Interviewer: What surface does this antibody Fv cover on the target, a Sinorhizobium NUDIX hydrolase domain-containing protein?

Target: MSPDAQKVLIYATWRGSLLVFDEPDFPEIELQVPGGTIEPGESPEGAARREFFEETGLTLPDTATQFATRDFRYGKGDREICHRRHYFHVALEGEQRQT

Starting binder: VH: DVQLQESGPSLVKPSQTLSLTCSVTGDSVSKHTWSWIRKFPGNRLEYMGYVSPPGITYYNPSLKSRISITRDTSKNQYYLDLNSVTTEDTATYYCANQPFGYWGQGTLVTVSA VL: DIVLTQSPATLSVTPGNSVSLSCRASQSIDTLLHWYQQKSHESPRLLIKYASRRESGIPSRFSGSGSGTDFTLSINSVETEDFGMYFCQQVYRYPITFGGGTKLEIK

Co-folded model of the target and the binder:
């Protein structure tokens, strides 16, 4: 089965809190985790690293693990779209430092 | 319209602490990941570390416990402290956002007796 | 640490000609490689991010390609303002590392 697109989603936690951000073009939409489309030539892990860096400014730690892959199907017009989603989790291990 | 500017001493004696300030305008220090990078004589670049919006820090293991990166959101500044410097720490020091679209002009710091 | 090896160390070119600069990573970094230009007495300028995505405001004569371990920055029809140092940078894992640079100079 070949999906129409493959996506990564990264669930990063720090001190038990989930790292999320707003969708800037649709402010009424709920908070989202870092993620995006796997590009040609990328592995799911590589795409996760790229999307995480692009959206947070942080590199994805080597301790990050993929914990699920799920096909998400929905209708668009008169055809069905299939997105394969790769889910990653990582606990971030920094400390806040302020003056 | 984001601008970064390094400031601090241009000469530091061996064994002392090198302390630099990055002043940020056009954006908030509390909203992004901010880093320090240095360039040695001979054009070798070294990533030193970052501080991020939740206050998470990272320090290059090559610098071990000598480095500290902190921020002051009320002044919109972040800082580099590098302890126990030697002549090998002579470099041009840059502040930058991460993912590195904006860089300061750089400040040359010479470590000499 | 991930080592980035840039070649050649120096590249002499007549304006109007095209050049390619190489960056080789010591392990796969997927596409997580950036390219910078640095002219004398200036800070680095981001040209290409994620191997092939040109930064806003960068002329179209600059392009990047590659994935895994082998990456190329191409400059089509070099202009006089293009002379200076070029660095690659991996953002795959910490510590973030840079290549040793390629000097682009007038022939």
């Amino acid at each position: 089965m070949s999906p129409d697109a493959q996506k990564v989603l990264i669930y990063a936690t720090w001190r038990g809190s989930l790292l999320v951000f707003d969708e800037p073009d649709f402010p009424e939409i709920e908070l989202q985790v870092p993620g995006g489309t796997i590009e040609p030539g990328e592995s799911p892990e590589g795409a996760a690293r790229r999307e995480f860096f692009e959206e947070t400014g942080l590199t994805l730690p080597d301790t990050a693990t993929q914990f699920a892959t799920r096909d998400f199907r929905y209708g668009k017009g008169d055809r069905e779209i299939c997105h394969r989603r790769h889910y990653f989790h990582v606990a971030l291990e920094g400390e806040q430092r302020q003056t | 319209d984001v601008q970064l500017q390094e400031s601090g001493p241009s000469l530091v004696k061996p064994s002392q602490t090198l302390s630099l300030t990055c002043s940020v305008t056009g954006d908030s220090v509390s909203k992004h990941t901010w880093s320090w990078i240095r360039k040695f004589p001979g054009n070798r670049l070294e990533y030193m570390g970052y501080v991020s919006p939740p206050g998470i820090t990272y320090y290059n293991p090559s610098l071990k416990s000598r480095i500290s990166i902190t921020r002051d959101t009320s002044k919109n500044q972040y800082y580099l402290d590098l302890n126990s410097v030697t002549t090998e720490d002579t470099a041009t020091y840059y502040c930058a956002n991460q993912p590195f679209g904006y860089w300061g002009q750089g400040t040359l710091v010479t470590v000499s007796a | 640490d991930i080592v980035l090896t840039q070649s050649p160390a120096t590249l002499s070119v007549t304006p109007g000609n095209s050049v390619s600069l190489s960056c080789r990573a010591s392990q796969s970094i997927d596409t997580l490689l950036h390219w910078y230009q640095q002219k004398s007495h200036e800070s680095p300028r981001l040209l290409i991010k994620y191997a092939s995505r040109r930064e806003s405001g960068i002329p179209s004569r600059f392009s990047g390609s590659g994935s895994g371990t082998d990456f190329t920055l191409s400059i089509n029809s070099v202009e006089t303002e293009d002379f200076g140092m070029y660095f690659c940078q991996q953002v795959y894992r910490y510590p973030i590392t840079f290549g040793g640079g390629t000097k682009l100079e007038i022939k």

Designer: A helix bearing arginines and an aromatic ring, plus neighboring loops and a strand's tryptophan. The structures are modelled, so every effect on binding is a prediction. Numbering runs sequentially along each chain, and residues not labelled heavy or light are the target's. The parent is the best design so far.

Interviewer: Heavy Ile56 rests on Trp14 and Gly94, and light Tyr94 hydrogen-bonds to Thr59's backbone. Does heavy Ile56Met/light Tyr94Phe improve complementarity?

Designer: Yes, predicted binding improves greatly, making this the parent. The longer, flexible methionine also reaches Leu58 and Leu92, while the phenylalanine only grazes Thr59. Fuller hydrophobic packing probably helps, though neither mutation is isolated.

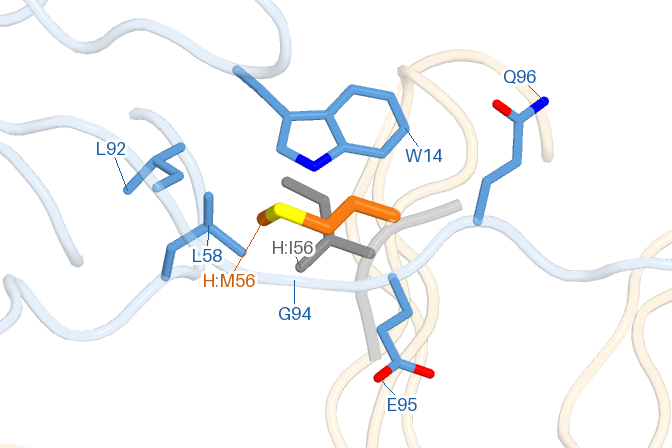
Heavy Ile56Met near Trp14, Leu58 and Leu92, with old side chains gray, new orange and target residues blue. The close-ups each come from a single predicted structure, whose polar contacts are dashed; some don't hold up in repeat predictions, and the text doesn't count them.

Interviewer: Heavy Thr57 hydrogen-bonds to Glu95's backbone, and light Leu32 lies against Arg49 and Arg50. Would dropping heavy Thr57Lys/light Leu32His mean missing a better binder?

Designer: No, predicted binding declines. The lysine loses those bonds and the histidine loses Arg50; either could be responsible.

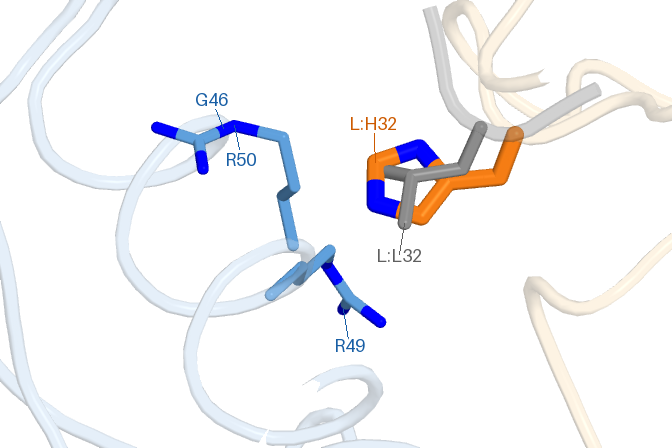
Light Leu32His beside Arg49 and Arg50.

Interviewer: Light Val91 touches Phe53, and light Tyr92 holds Arg49 through packing and a backbone hydrogen bond. Is light Val91Glu/Tyr92Phe better or worse than the parent?

Designer: Far worse in the prediction, with no reliable docking arrangement. Burying a charge against Phe53 is a plausible cause.

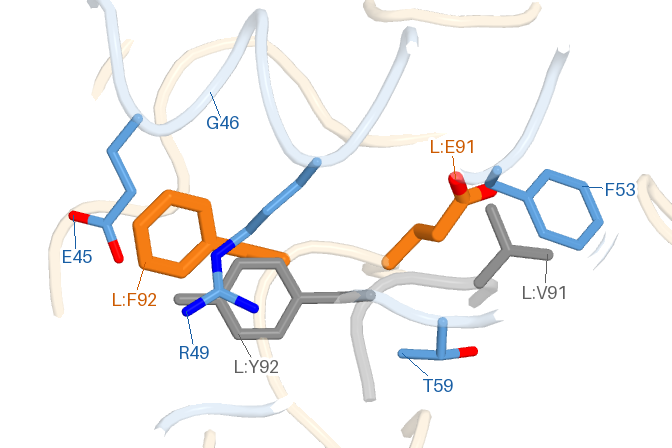
Light Val91Glu/Tyr92Phe near Arg49 and Phe53.

Interviewer: Light Tyr50 spans Arg50, Phe53 and Glu54, near light Leu32 on the arginines. Claim: light Leu32Gln/Tyr50Leu beats the parent. Agree?

Designer: Disagree; it is predicted to bind worse. The glutamine loses Arg50 and the leucine loses Phe53. New salt bridges elsewhere apparently cannot replace that helix coverage.

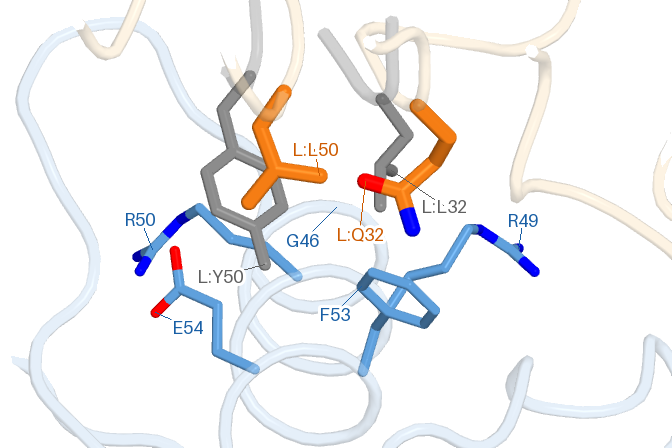
Light Leu32Gln/Tyr50Leu near Arg49, Arg50 and Phe53.

Interviewer: Heavy Pro54 sits on Trp14, and light Arg53 pairs with Glu39 while touching Arg50. How does heavy Pro54Asp/light Arg53Thr affect the favorability of binding?

Designer: It goes down in the model. The threonine makes no lasting contact, and the aspartate puts charge against Trp14. Both changes could cost something.

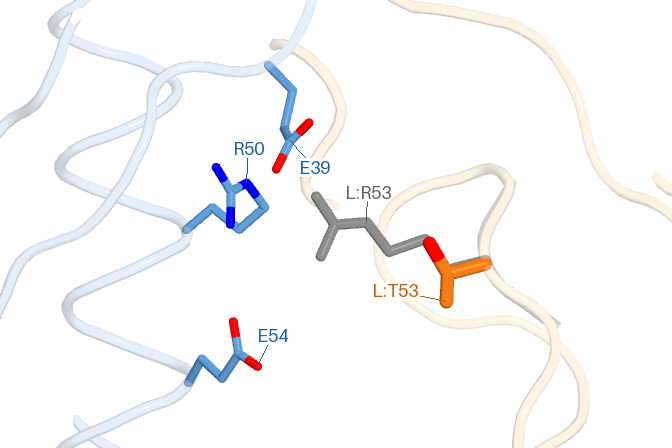
Light Arg53Thr near Glu39 and Arg50.

Interviewer: Heavy Thr33 hydrogen-bonds to Thr56's backbone and touches Gly57, while light Tyr92 holds Arg49. Where does heavy Thr33His/light Tyr92Asp land?

Designer: Far below the parent in predicted binding, without a trustworthy pose. Histidine may crowd the loop's backbone, but the aspartate could also contribute.

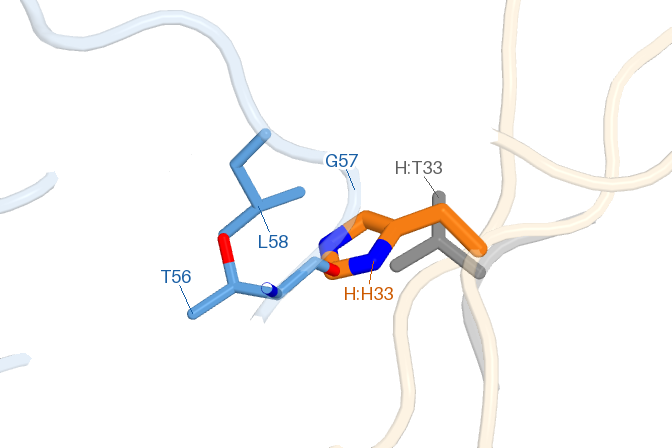
Heavy Thr33His near Thr56 and Gly57, overlaid on the parent's pose.

Interviewer: Light Tyr50 covers Arg50, Phe53 and Glu54, and light Phe94 grazes Thr59. Does light Tyr50Trp/Phe94Lys improve the fit?

Designer: No, predicted binding worsens. Yet the tryptophan keeps those partners and hydrogen-bonds to Glu54, and the lysine meets Thr59. The contacts don't explain the decline.

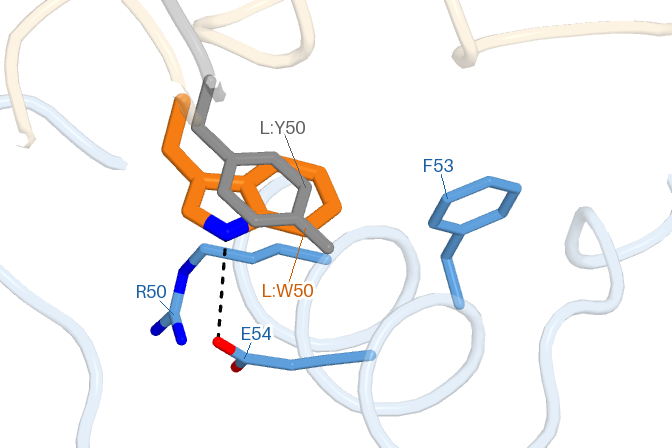
Light Tyr50Trp beside Arg50, Phe53 and Glu54.

Interviewer: Light Tyr92 holds Arg49, and light Arg93, also near Arg49, forms a salt bridge with Asp62. Would skipping light Tyr92Gln/Arg93Leu lose a better binder?

Designer: No, predicted binding falls sharply. The glutamine preserves the Arg49 contacts, but leucine touches Asp62 without offsetting its charge. I suspect the lost bridge.

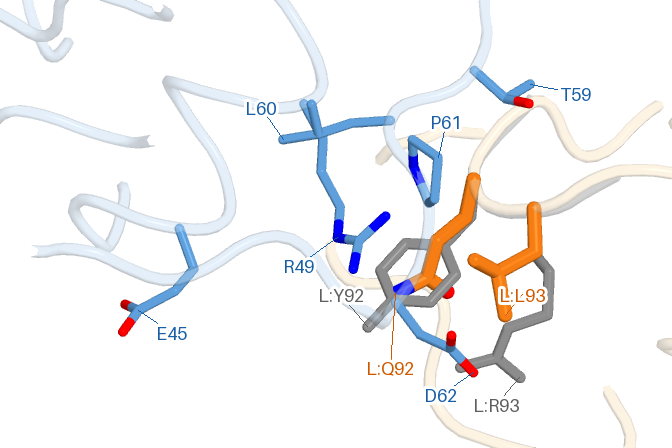
Light Tyr92Gln/Arg93Leu near Arg49 and Asp62.

Interviewer: Heavy Pro53 has no lasting contact, and light Phe94 only brushes Thr59. Does heavy Pro53Phe/light Phe94Asp leave binding better or worse?

Designer: Better, by prediction, so this becomes the parent. The new ring meets Leu19 and Thr56, the aspartate hydrogen-bonds to Thr59, and heavy Val51 and Gly55 engage Arg97. Aspartate plausibly suits that polar threonine, but the credit can't be divided.

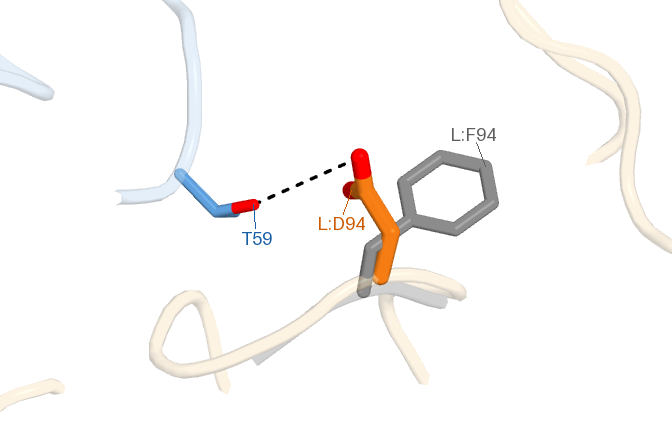
Light Phe94Asp beside Thr59.

Interviewer: Heavy Thr33 bonds to Thr56's backbone, and light Tyr50 covers the helix, now hydrogen-bonding to Glu54. Claim: heavy Thr33Met/light Tyr50Leu binds better. Agree?

Designer: Disagree; the prediction is far worse. Methionine touches Gly57 and Leu58 but loses the hydrogen bond, while leucine gives up Phe53 and the Glu54 bond. Both original hydroxyls may matter.

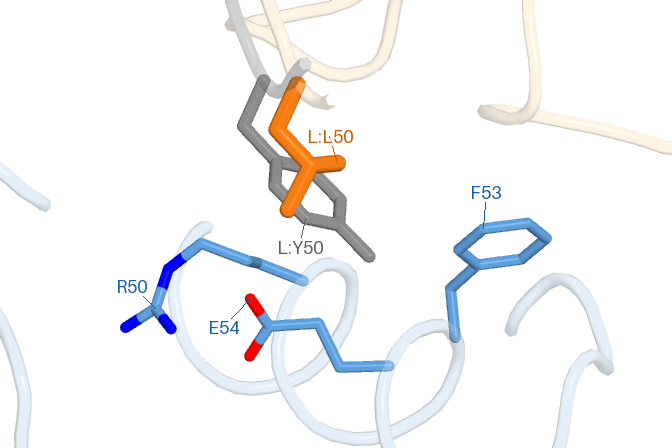
Light Tyr50Leu beside Arg50, Phe53 and Glu54.

Interviewer: Heavy Tyr59 skims Glu95, and light Tyr92 holds Arg49. How does binding respond to heavy Tyr59Asn/light Tyr92Phe?

Designer: Predicted binding hardly changes, so the parent stays. The asparagine loses a marginal contact, and the phenylalanine still lies against Arg49, without the backbone bond. That tolerance points to light Val91Glu in the earlier collapse.

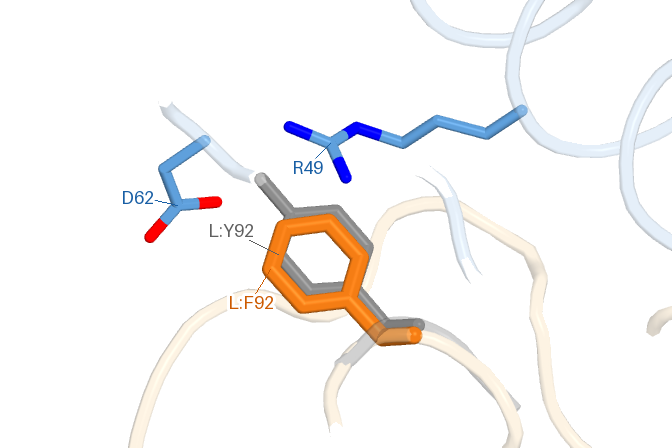
Light Tyr92Phe near Arg49 and Asp62.

Interviewer: Heavy Gly55 makes a backbone hydrogen bond with Arg97, and light Asp94 bonds to Thr59. Where does heavy Gly55Leu/light Asp94Lys rank?

Designer: Below the parent, in the model. The leucine reaches Trp14 and the lysine pairs with Glu95, but both original bonds vanish, as does one from heavy Thr57 to Glu95. Glycine may allow a loop shape that leucine cannot.

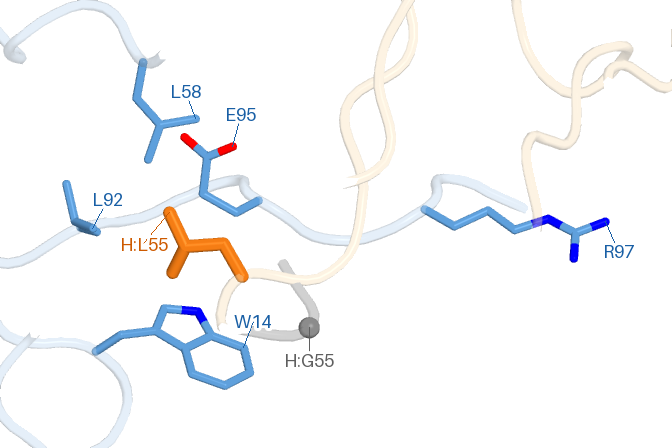
Heavy Gly55Leu near Trp14, Glu95 and Arg97.

Interviewer: Light Asp30 touches Gly46, and light Tyr92 holds Arg49. Does light Asp30Pro/Tyr92Arg improve complementarity?

Designer: No, predicted binding is about unchanged. The proline loses Gly46. The arginine gains a bridge to Asp62 but lies against the like-charged Arg49, so the effects may cancel.

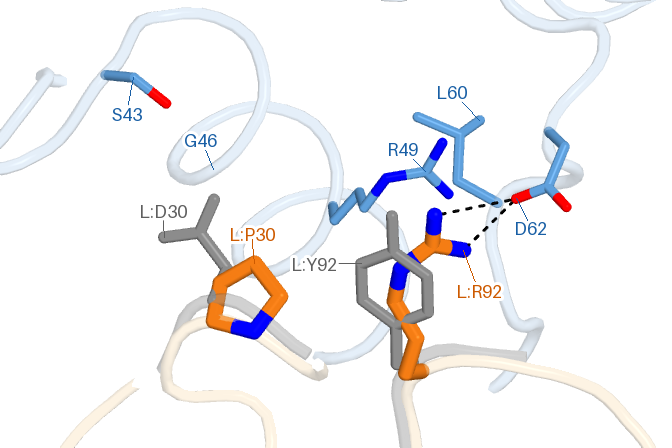
Light Asp30Pro/Tyr92Arg near Gly46, Arg49 and Asp62.

Interviewer: Heavy Phe53 contacts Leu19 and Thr56, and light Leu32 covers Arg49 and Arg50. Would dropping heavy Phe53Pro/light Leu32Phe sacrifice a better binder?

Designer: No, it is expected to bind about the same. The restored proline loses both contacts, but heavy Pro54 picks up Leu19, and light Phe32 retains both arginines. The heavy ring may be dispensable, unless the light mutation compensates.

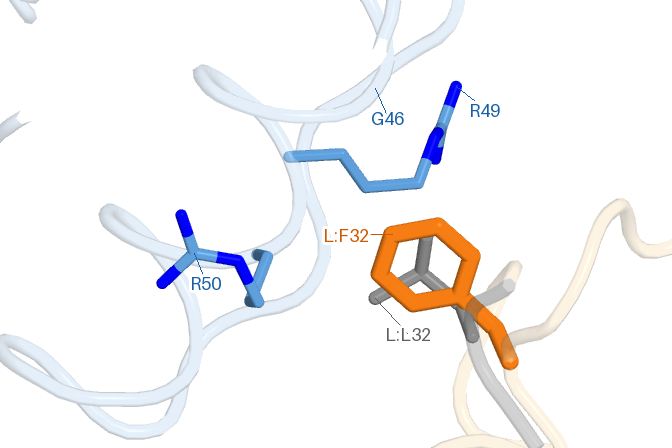
Light Leu32Phe beside Arg49 and Arg50.

Interviewer: Heavy Met56 touches Trp14, Leu58, Leu92 and Gly94, and light Arg93 pairs with Asp62. Is heavy Met56Ile/light Arg93Leu better or worse?

Designer: Far worse, as modelled. Isoleucine keeps only Trp14, and leucine touches Pro61 and Asp62 without a salt bridge. Both losses fit earlier results, but their shares are unknown.

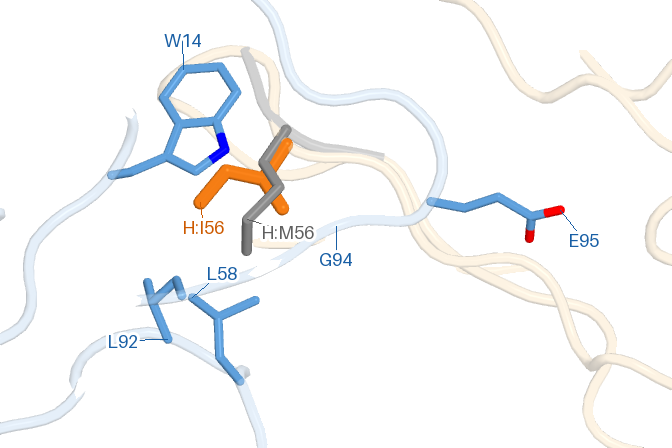
Heavy Met56Ile near Trp14, Leu58 and Leu92.

Interviewer: Heavy Phe53 meets Leu19 and Thr56, and light Asp94 bonds to Thr59. Claim: heavy Phe53Met/light Asp94Tyr beats the parent. Agree?

Designer: Disagree; predicted binding is much weaker. Methionine keeps only Leu19, tyrosine bonds to Thr59's backbone, and some Arg97 contacts disappear. Since heavy Pro53 was tolerated, I lean toward the tyrosine as the cause, though the contacts don't settle it.

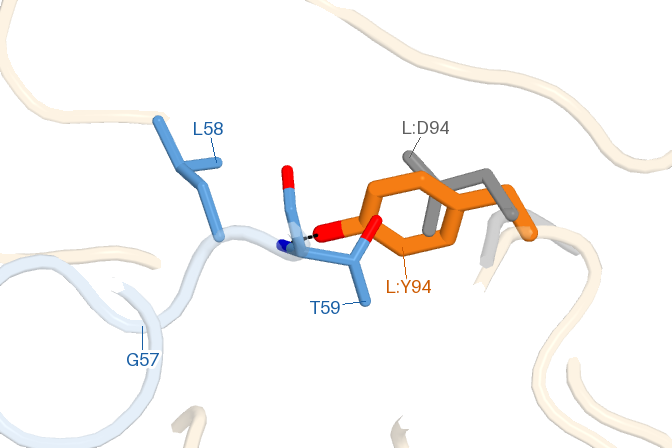
Light Asp94Tyr near Leu58 and Thr59.

Interviewer: Which design comes out best?

Designer: The one carrying heavy Pro53Phe/Ile56Met and light Tyr94Asp, with a confidently modelled interface and far better predicted binding than the start.

Its sequence: VH: DVQLQESGPSLVKPSQTLSLTCSVTGDSVSKHTWSWIRKFPGNRLEYMGYVSFPGMTYYNPSLKSRISITRDTSKNQYYLDLNSVTTEDTATYYCANQPFGYWGQGTLVTVSA VL: DIVLTQSPATLSVTPGNSVSLSCRASQSIDTLLHWYQQKSHESPRLLIKYASRRESGIPSRFSGSGSGTDFTLSINSVETEDFGMYFCQQVYRDPITFGGGTKLEIK

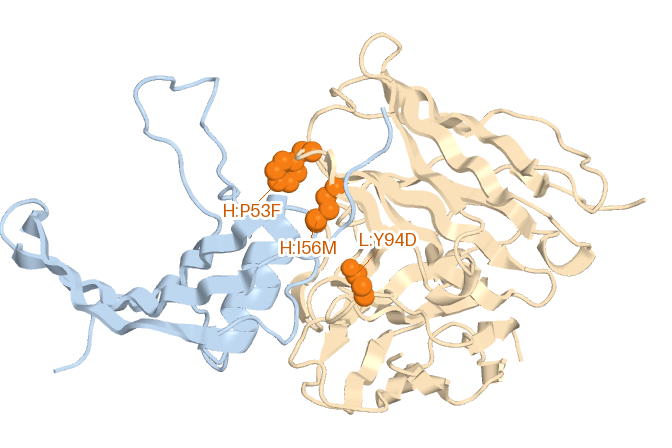
The final complex, target pale blue and binder pale orange, with changed side chains as orange spheres.

Interviewer: What does this target want from a binder?

Designer: With the caveat that mutations come in pairs, the predictions favor a long hydrophobic side chain at heavy Met56 for Trp14, Leu58 and Leu92. On the helix, they favor nonpolar light Val91 and aromatic light Tyr50 against Phe53, with leucine or phenylalanine at light 32 across the arginines. They favor positive charge at light Arg93 for Asp62 and light Arg53 for Glu39, and small hydrogen-bonding residues at heavy Thr33, Gly55 and Thr57 and light Asp94 for the loops. Light 30 and 92 and heavy 59 look more forgiving. They disfavor charge against Phe53, bulk at heavy 33 or 55, lysine at light 94, and trading the Asp62 bridge for a hydrophobic contact.